A tryptophan near the N terminus is the most distinctive residue of this site on a bacterial BrnT family toxin, a surface that also includes a leucine-rich strand and a helix bearing both charged and nonpolar side chains. The binder is a nanobody of 123 residues. All structures and binding effects described here are predicted by computation, and none has been measured in a laboratory.

The target sequence is: MMNWAQIAGFDWNEGNSRKNSEKHSVGQSEAEAIFFNEPLLVLEDSKHSQTEARLHALGETDDARLLHITFTLRHNDTLIRVISARDMHRKERAVYEQVKKDS

The starting nanobody is: QLQLVESGGGLVQAGGSLRLSCTASGFTVAMGWFRQGPGKEREFVASIDTVFDGINYADSVKGRFTISRDNAKNTLYLQMNSLKSEDTAVYYCAARRGGIIVSLRDELGYNYWGKGTRVTVSS

Predicted complex (target, then binder):
């Protein structure tokens, strides 16, 4: 069971840091920022129920950039490992804006 | 303030089918079905999210039940086929509007609940 309260940081290495920066122009600190800004929408990926949880986040950076992040939890669910970080698609933005209104 | 109204429950013979509906009065990011059988704890049945179109089923209903949603009508459906006596329960519609959702299989993932609709499967 995921315990959000025990998250202590992020798990970065060359594999996930450089790839996202080059492919989607999303920096490491930019991706981290959405996890500290409100609102944050997090949903479990339905396809990964038996192994490491894979999760989707919709959130906003300090400069109001709207990101979608796919991530997992590592080191006994204490570290966020970003798998993919990109701008939100149109549908995702529409949902996120509705969540903001309800916050 | 979000309201969820279930319908479609009833009495059906084993092997039969029923379709449950749940109409939401407003926006949701995820919806699901739970059920509580006689003398049992409420258990997860199926879920769907409207953001990534993710669908989950409890193992006990895979292949027999199909969850779907009509976004235009804000209505969640559960098509239940090949019903068994073990499927006898009150079926509850559940919804979430946003936030950090630990799991859509867990009751704690949902903060709005319908009153339930009773399904009785006779042998």
């Amino acid at each position: 069971m995921m315990n959000w309260a025990q998250i202590a940081g992020f798990d970065w290495n060359e594999g996930n840091s450089r790839k996202n920066s080059e492919k989607h122009s999303v920096g490491q600190s930019e991706a981290e920022a959405i996890f500290f800004n409100e609102p944050l929408l997090v949903l479990e990926d339905s396809k990964h129920s038996q192994t490491e949880a894979r999760l989707h986040a919709l959130g906003e950076t300090d400069d109001a950039r709207l990101l979608h992040i796919t991530f997992t939890l590592r080191h006994n669910d204490t570290l966020i490992r970003v798998i993919s970080a990109r701008d939100m698609h149109r549908k995702e933005r529409a949902v996120y804006e509705q969540v903001k209104k309800d916050s | 303030q979000l309201q969820l109204v279930e319908s479609g429950g009833g009495l059906v013979q084993a092997g039969g089918s029923l379709r449950l509906s749940c109409t939401a009065s407003g926006f949701t990011v995820a919806m699901g079905w739970f059920r509580q059988g006689p003398g049992k704890e409420r258990e997860f049945v199926a879920s769907i999210d409207t953001v990534f179109d993710g669908i989950n089923y409890a193992d006990s209903v895979k292949g027999r039940f199909t969850i779907s949603r009509d976004n235009a009508k804000n209505t969640l459906y559960l098509q239940m086929n090949s019903l068994k006596s073990e499927d006898t329960a009150v079926y509850y519609c559940a919804a979430r509007r946003g936030g950090i959702i630990v799991s859509l299989r867990d009751e704690l993932g949902y903060n709005y609940w319908g009153k339930g609709t009773r399904v009785t499967v006779s042998s």

Residues are numbered sequentially along each chain, without an antibody numbering scheme. In the starting model, the binder's CDR1 loop sets F27 against target helix residues V95, Q98 and V99. In CDR2, binder F52 lies among target L43, H56, L58, H68 and E92, while CDR3 forms backbone hydrogen bonds with target strand residue V42. Each mutant is built on the best design so far, the incumbent, and compared with it.

What happens when G99Y puts a tyrosine into the binder's CDR3? The mutation is predicted to be strongly deleterious. The glycine makes a backbone hydrogen bond with the backbone of target V42, whereas the tyrosine mutant cannot be placed reliably on the target. A bulky ring may crowd this close approach of the chains, though there are no new contacts to confirm it.

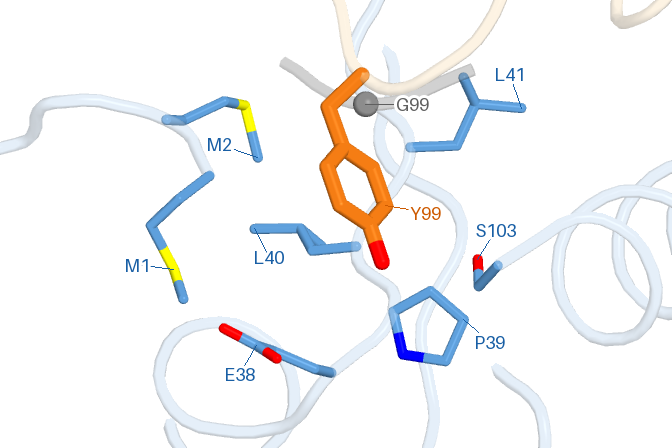
G99Y is shown with the old side chain in gray, the new one in orange and target residues, including E38, P39, L40 and L41, in blue. The close-ups each come from a single predicted structure, whose polar contacts are dashed; the text follows the consensus of the predictions, so the two can differ.

How does the binder respond to F52L in CDR2? This change is predicted to be neutral, so the incumbent stays. Leucine keeps target H56 and reaches D45, but gives up the ring's contacts with L43, L58, H68 and E92. Next door, binder V51 shifts from target V95 to L58. That repacking may compensate for the smaller nonpolar side chain.

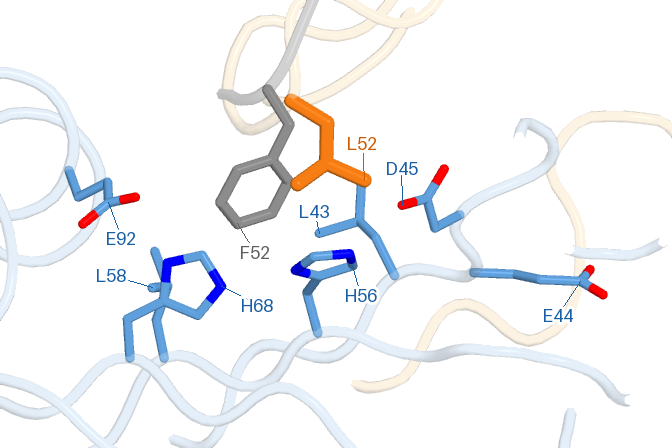
F52L is shown with target L43, D45, H56, L58, H68 and E92.

And what of F52T at the same position? It is predicted to be harmful. Of the phenylalanine's partners, threonine retains only target H56, and binder V51 again trades target V95 for L58. Since that shift also accompanies leucine, the likely difference is that threonine is too short and polar to cover this patch.

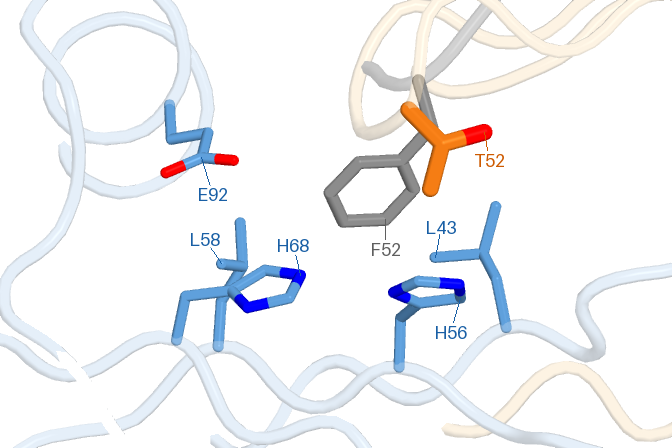
F52T appears beside target L43, H56, L58, H68 and E92.

What does a positive charge in CDR3, through G99K, do? The predicted effect is deleterious. Lysine forms a salt bridge with target E38 and rests against P39, V99 and S103, but the backbone bond to V42 disappears. Elsewhere, binder V51 gains target L58 and binder N56 bonds to target S46, while binder I100 and V102 lose target W4 and M2, respectively. The added contacts apparently fail to repay the disturbance to the loop.

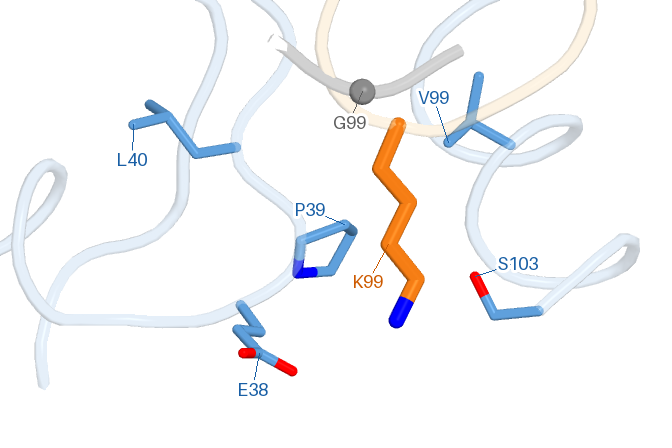
G99K is drawn with target E38, P39, L40, V99 and S103.

Does trimming a CDR2 side chain with I55V make a difference? The mutation is predicted to be harmless, with no gain either. Isoleucine and valine both merely graze target S46, so the missing carbon probably has little to do at the interface. The starting design remains the incumbent.

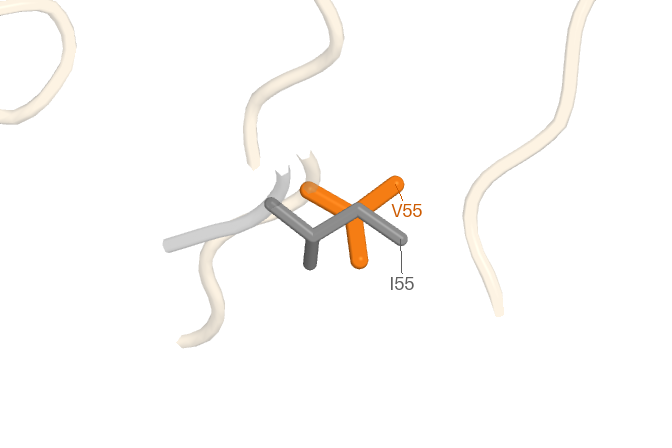
I55V is shown alone, with no target residue close enough to be drawn.

What follows when V51T swaps a methyl group for a hydroxyl in CDR2? This is predicted to be beneficial, and the mutant becomes the incumbent. Valine lies against target L43 and V95, whereas threonine contacts E92 and V95, and binder L104 now meets target L43. A polar group of similar size plausibly suits the boundary between a glutamate and a nonpolar patch, although no hydrogen bond from it is seen.

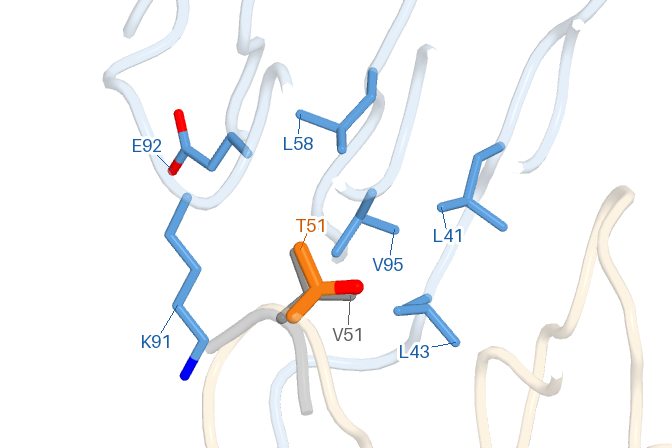
V51T is shown among target L41, L43, L58, K91, E92 and V95.

How does D53W, further along CDR2, fare? It is predicted to be harmful. The aspartate forms a salt bridge with target K91, while tryptophan finds no lasting partner. Binder L104 also loses target L43, although binder L108 picks up target M1. The likely lesson is that a large ring with nowhere to settle is a poor substitute for a matched charge.

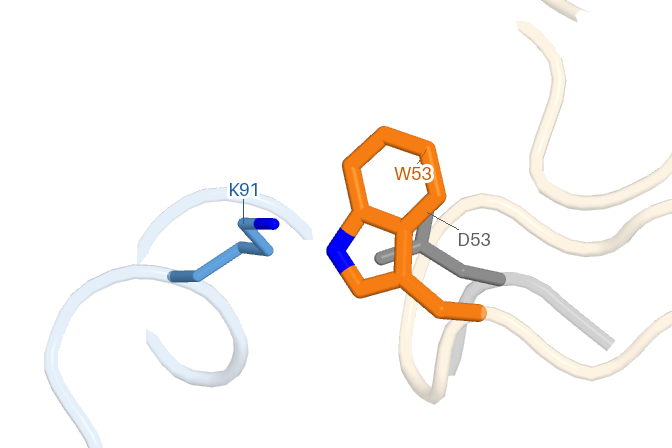
D53W is drawn next to target K91.

What comes of V29M/N56M, which places methionines in CDR1 and at the end of CDR2? The pair is predicted to be highly deleterious. In the incumbent, binder V29 rests on target L41 and binder N56 only brushes target S46. The mutant has no dependable bound arrangement, so contacts cannot explain the loss or assign it to either methionine.

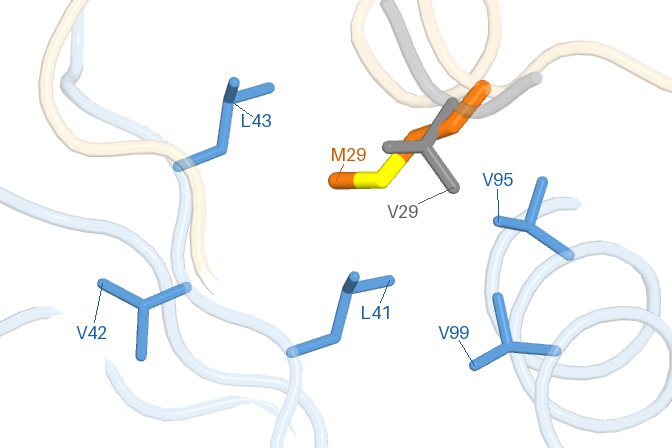
V29M is shown with target L41, V42, L43, V95 and V99.

What if F27P/F52L replaces the phenylalanines of CDR1 and CDR2 together? The result is predicted to be very harmful. Binder F27 normally covers the target helix and F52 the patch around target H56 and H68, but without them the nanobody's placement becomes uncertain. Because F52L alone is neutral in the starting design, suspicion falls on proline, which removes an aromatic ring and constrains the backbone. F27P is not tested alone, however.

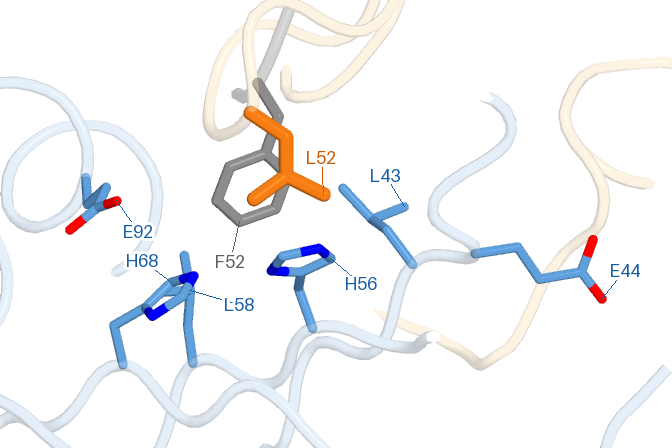
F52L appears with target L43, E44, H56, L58, H68 and E92.

Where does I55S/G98L, with mutations in CDR2 and CDR3, lead? It is predicted to be severely deleterious. Binder I55 has only a glancing contact with target S46, as does binder G98 with target L41, yet the mutant yields no trustworthy complex. Glycine may allow a loop shape that leucine cannot adopt, though the serine could also contribute.

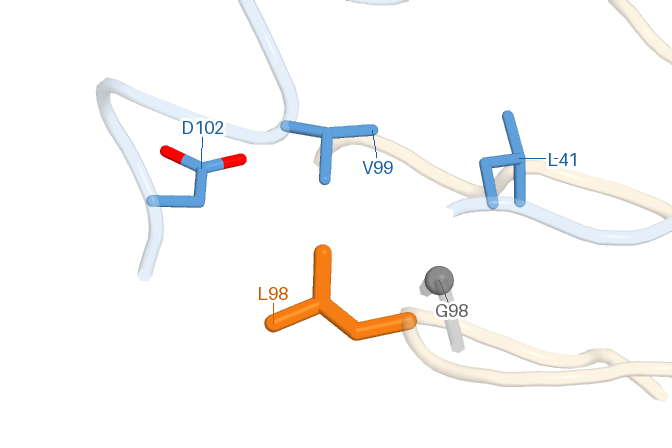
G98L is shown near target L41, V99 and D102.

What is the effect of G99D/V102R, which brings opposite charges into CDR3? The combination is predicted to be strongly beneficial, and both mutations join V51T in the incumbent. The new residues themselves touch little. Binder D99 loses the glycine's backbone bond to target V42 and only skims P39, L40, L41 and V99, while binder R102 grazes target M1 in place of the valine's packing against M2.

The gains lie with their neighbors. Binder I100 adds a backbone hydrogen bond to target L40 and packing against L41, and binder R97 settles against target D102. Binder V29, T51 and F52 lose target L41, V95 and L58, respectively. This suggests that CDR3 sits better along the target strand, but neither mutation can take the credit alone.

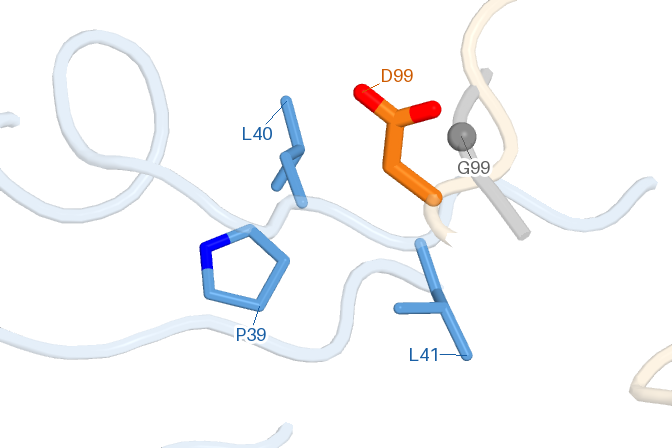
G99D is drawn with target P39, L40 and L41.

What happens if D99T then exchanges that binder aspartate for threonine? The exchange is predicted to be very harmful. Threonine packs more closely against target P39 and L40, and binder S103 gains a hydrogen bond to target E44. However, the backbone bonds from binder I100 to target L40 and from binder I101 to target W4 vanish, as does the packing of binder R97 against target D102. Aspartate thus seems to support the loop's arrangement despite its own faint contacts.

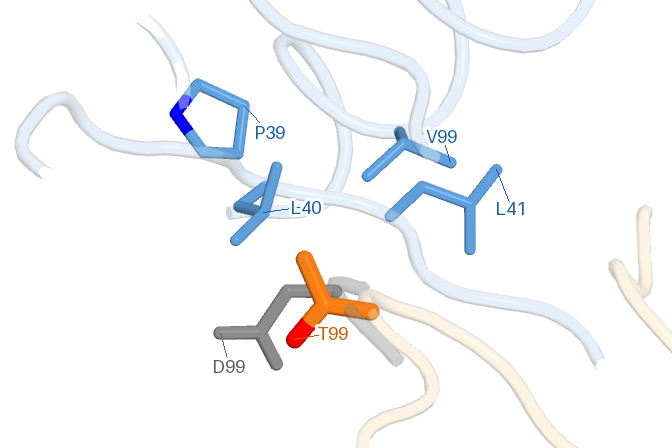
D99T is shown beside target P39, L40, L41 and V99.

How do the polar replacements of F27S/G98N, in CDR1 and CDR3, turn out? Together they are predicted to be strongly deleterious. The incumbent's F27 lies against target V95 and Q98, and its G98 lightly touches target L41 and V99. No reliable placement emerges for the mutant. Lost nonpolar cover on the helix and an altered CDR3 turn are both plausible causes.

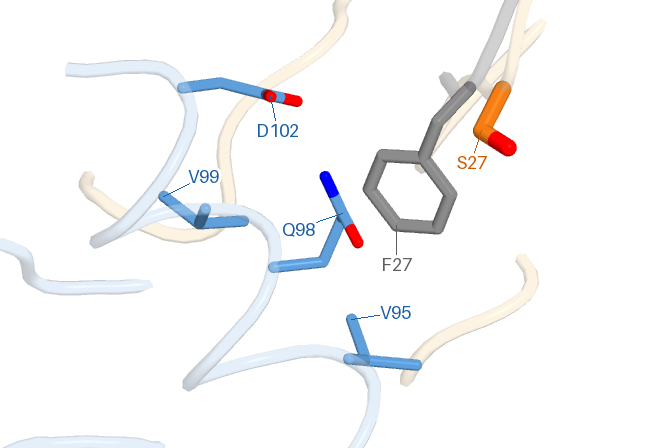
F27S, with the mutant laid onto the earlier design's pose, is shown with target V95, Q98, V99 and D102.

What about I55Q/D99M, spanning CDR2 and CDR3? This mutant is predicted to be highly harmful. Both original residues sit at the fringe of contact, I55 by target S46 and D99 by target P39, L40, L41 and V99, yet the model can no longer position the binder with confidence. Removing the aspartate is a reasonable suspect given D99T, although the glutamine's share is unknown.

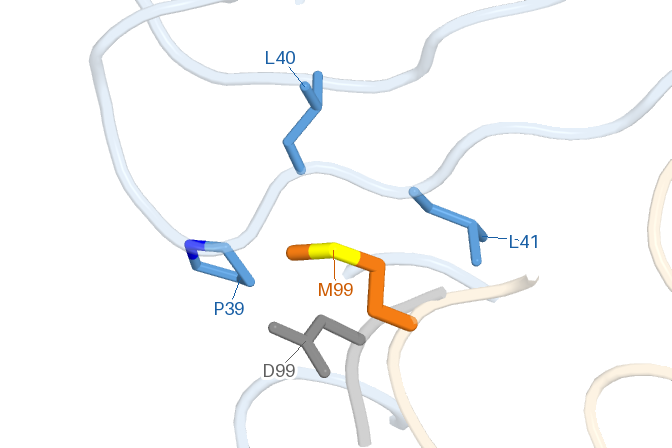
D99M appears next to target P39, L40 and L41.

How does the design take F52Y/G98P, which adds a hydroxyl in CDR2 and a proline in CDR3? The predicted effect is severely deleterious. Before the change, binder F52 contacts target L43, H56, H68 and E92, and binder G98 just reaches target L41 and V99. Afterward there is no credible complex to inspect. Proline could distort the loop or the hydroxyl could fit poorly, and the pair does not separate these possibilities.

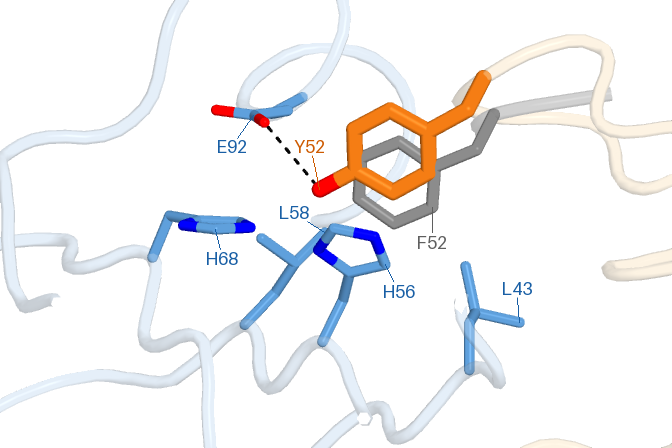
F52Y is drawn among target L43, H56, L58, H68 and E92.

What does I100T do in the middle of CDR3? It is predicted to be very harmful. Isoleucine bonds through its backbone to target L40 and V42 and lays its side chain against L41 and L43. Threonine keeps the V42 bond and the L41 contact but loses the others, even as binder V29 regains target L41. A larger nonpolar side chain probably suits these leucines and helps hold the backbones together.

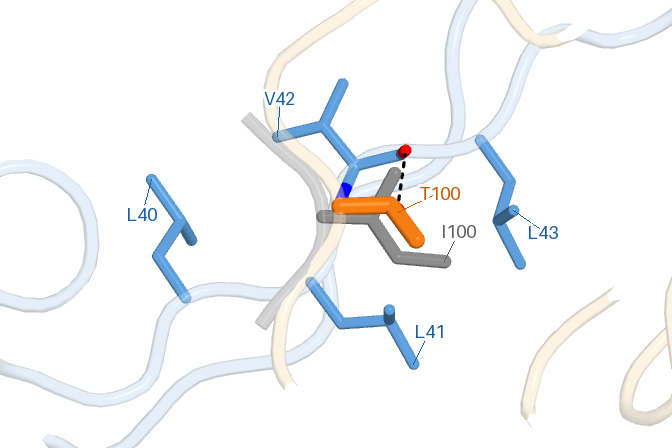
I100T is shown with target L40, L41, V42 and L43.

What results from G54M/R102S, which enlarges a CDR2 residue and shrinks one in CDR3? The pair is predicted to be strongly deleterious. Methionine reaches target L43 and D45 where glycine has no stable contact, and binder L104 also gains target L43. Serine, like arginine, only brushes target M1. Meanwhile, binder I100 loses its packing against target L41 and L43, and binder I101 loses its bond to target W4. Methionine may compete for the strand, or arginine may be supporting CDR3 indirectly.

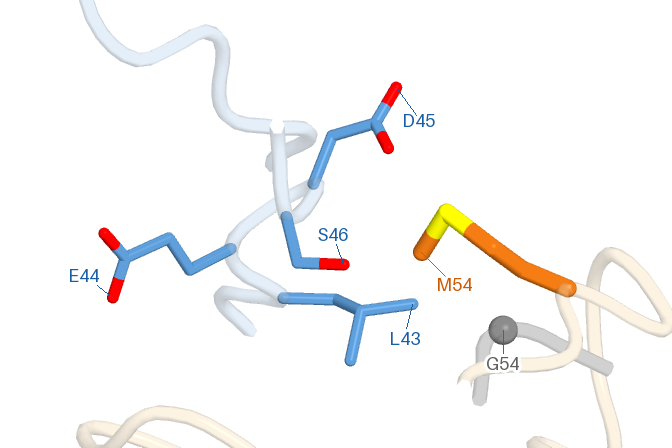
G54M is drawn beside target L43, E44, D45 and S46.

The best design overall is V51T/G99D/V102R, which has a confidently modelled interface and is predicted to bind far better than the starting nanobody.

Its sequence is: QLQLVESGGGLVQAGGSLRLSCTASGFTVAMGWFRQGPGKEREFVASIDTTFDGINYADSVKGRFTISRDNAKNTLYLQMNSLKSEDTAVYYCAARRGDIIRSLRDELGYNYWGKGTRVTVSS

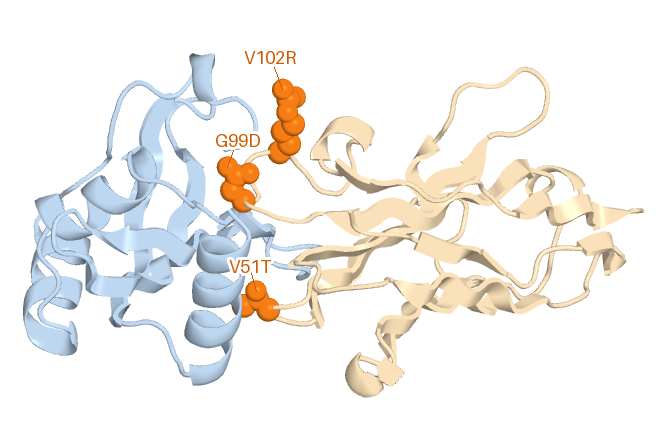
The whole final complex is shown with the target in pale blue, the binder in pale orange and the side chains changed by V51T/G99D/V102R as orange spheres.

Against this target, the predictions favor a CDR3 lying along the strand, with a large nonpolar residue at binder position 100 that covers target L41 and L43 while its backbone bonds to L40 and V42. Binder I101 holds target W4, and binder R97 supplies a positive charge for target D102. Aspartate is preferred at binder position 99, in the company of arginine at 102. In CDR2, the models favor a small polar threonine at 51 beside target E92, a sizeable nonpolar residue at 52 against target H56, and an acid at 53 for target K91. In CDR1, the aromatic F27 covers target V95 and Q98.

The predictions discourage threonine at binder positions 52, 99 and 100, tyrosine or lysine at 99, and tryptophan at 53. Replacing binder F27 or G98 also looks risky, though that evidence comes only from paired mutations. Above all, they disfavor extra side-chain contacts that come at the expense of CDR3's backbone hydrogen bonds to the target.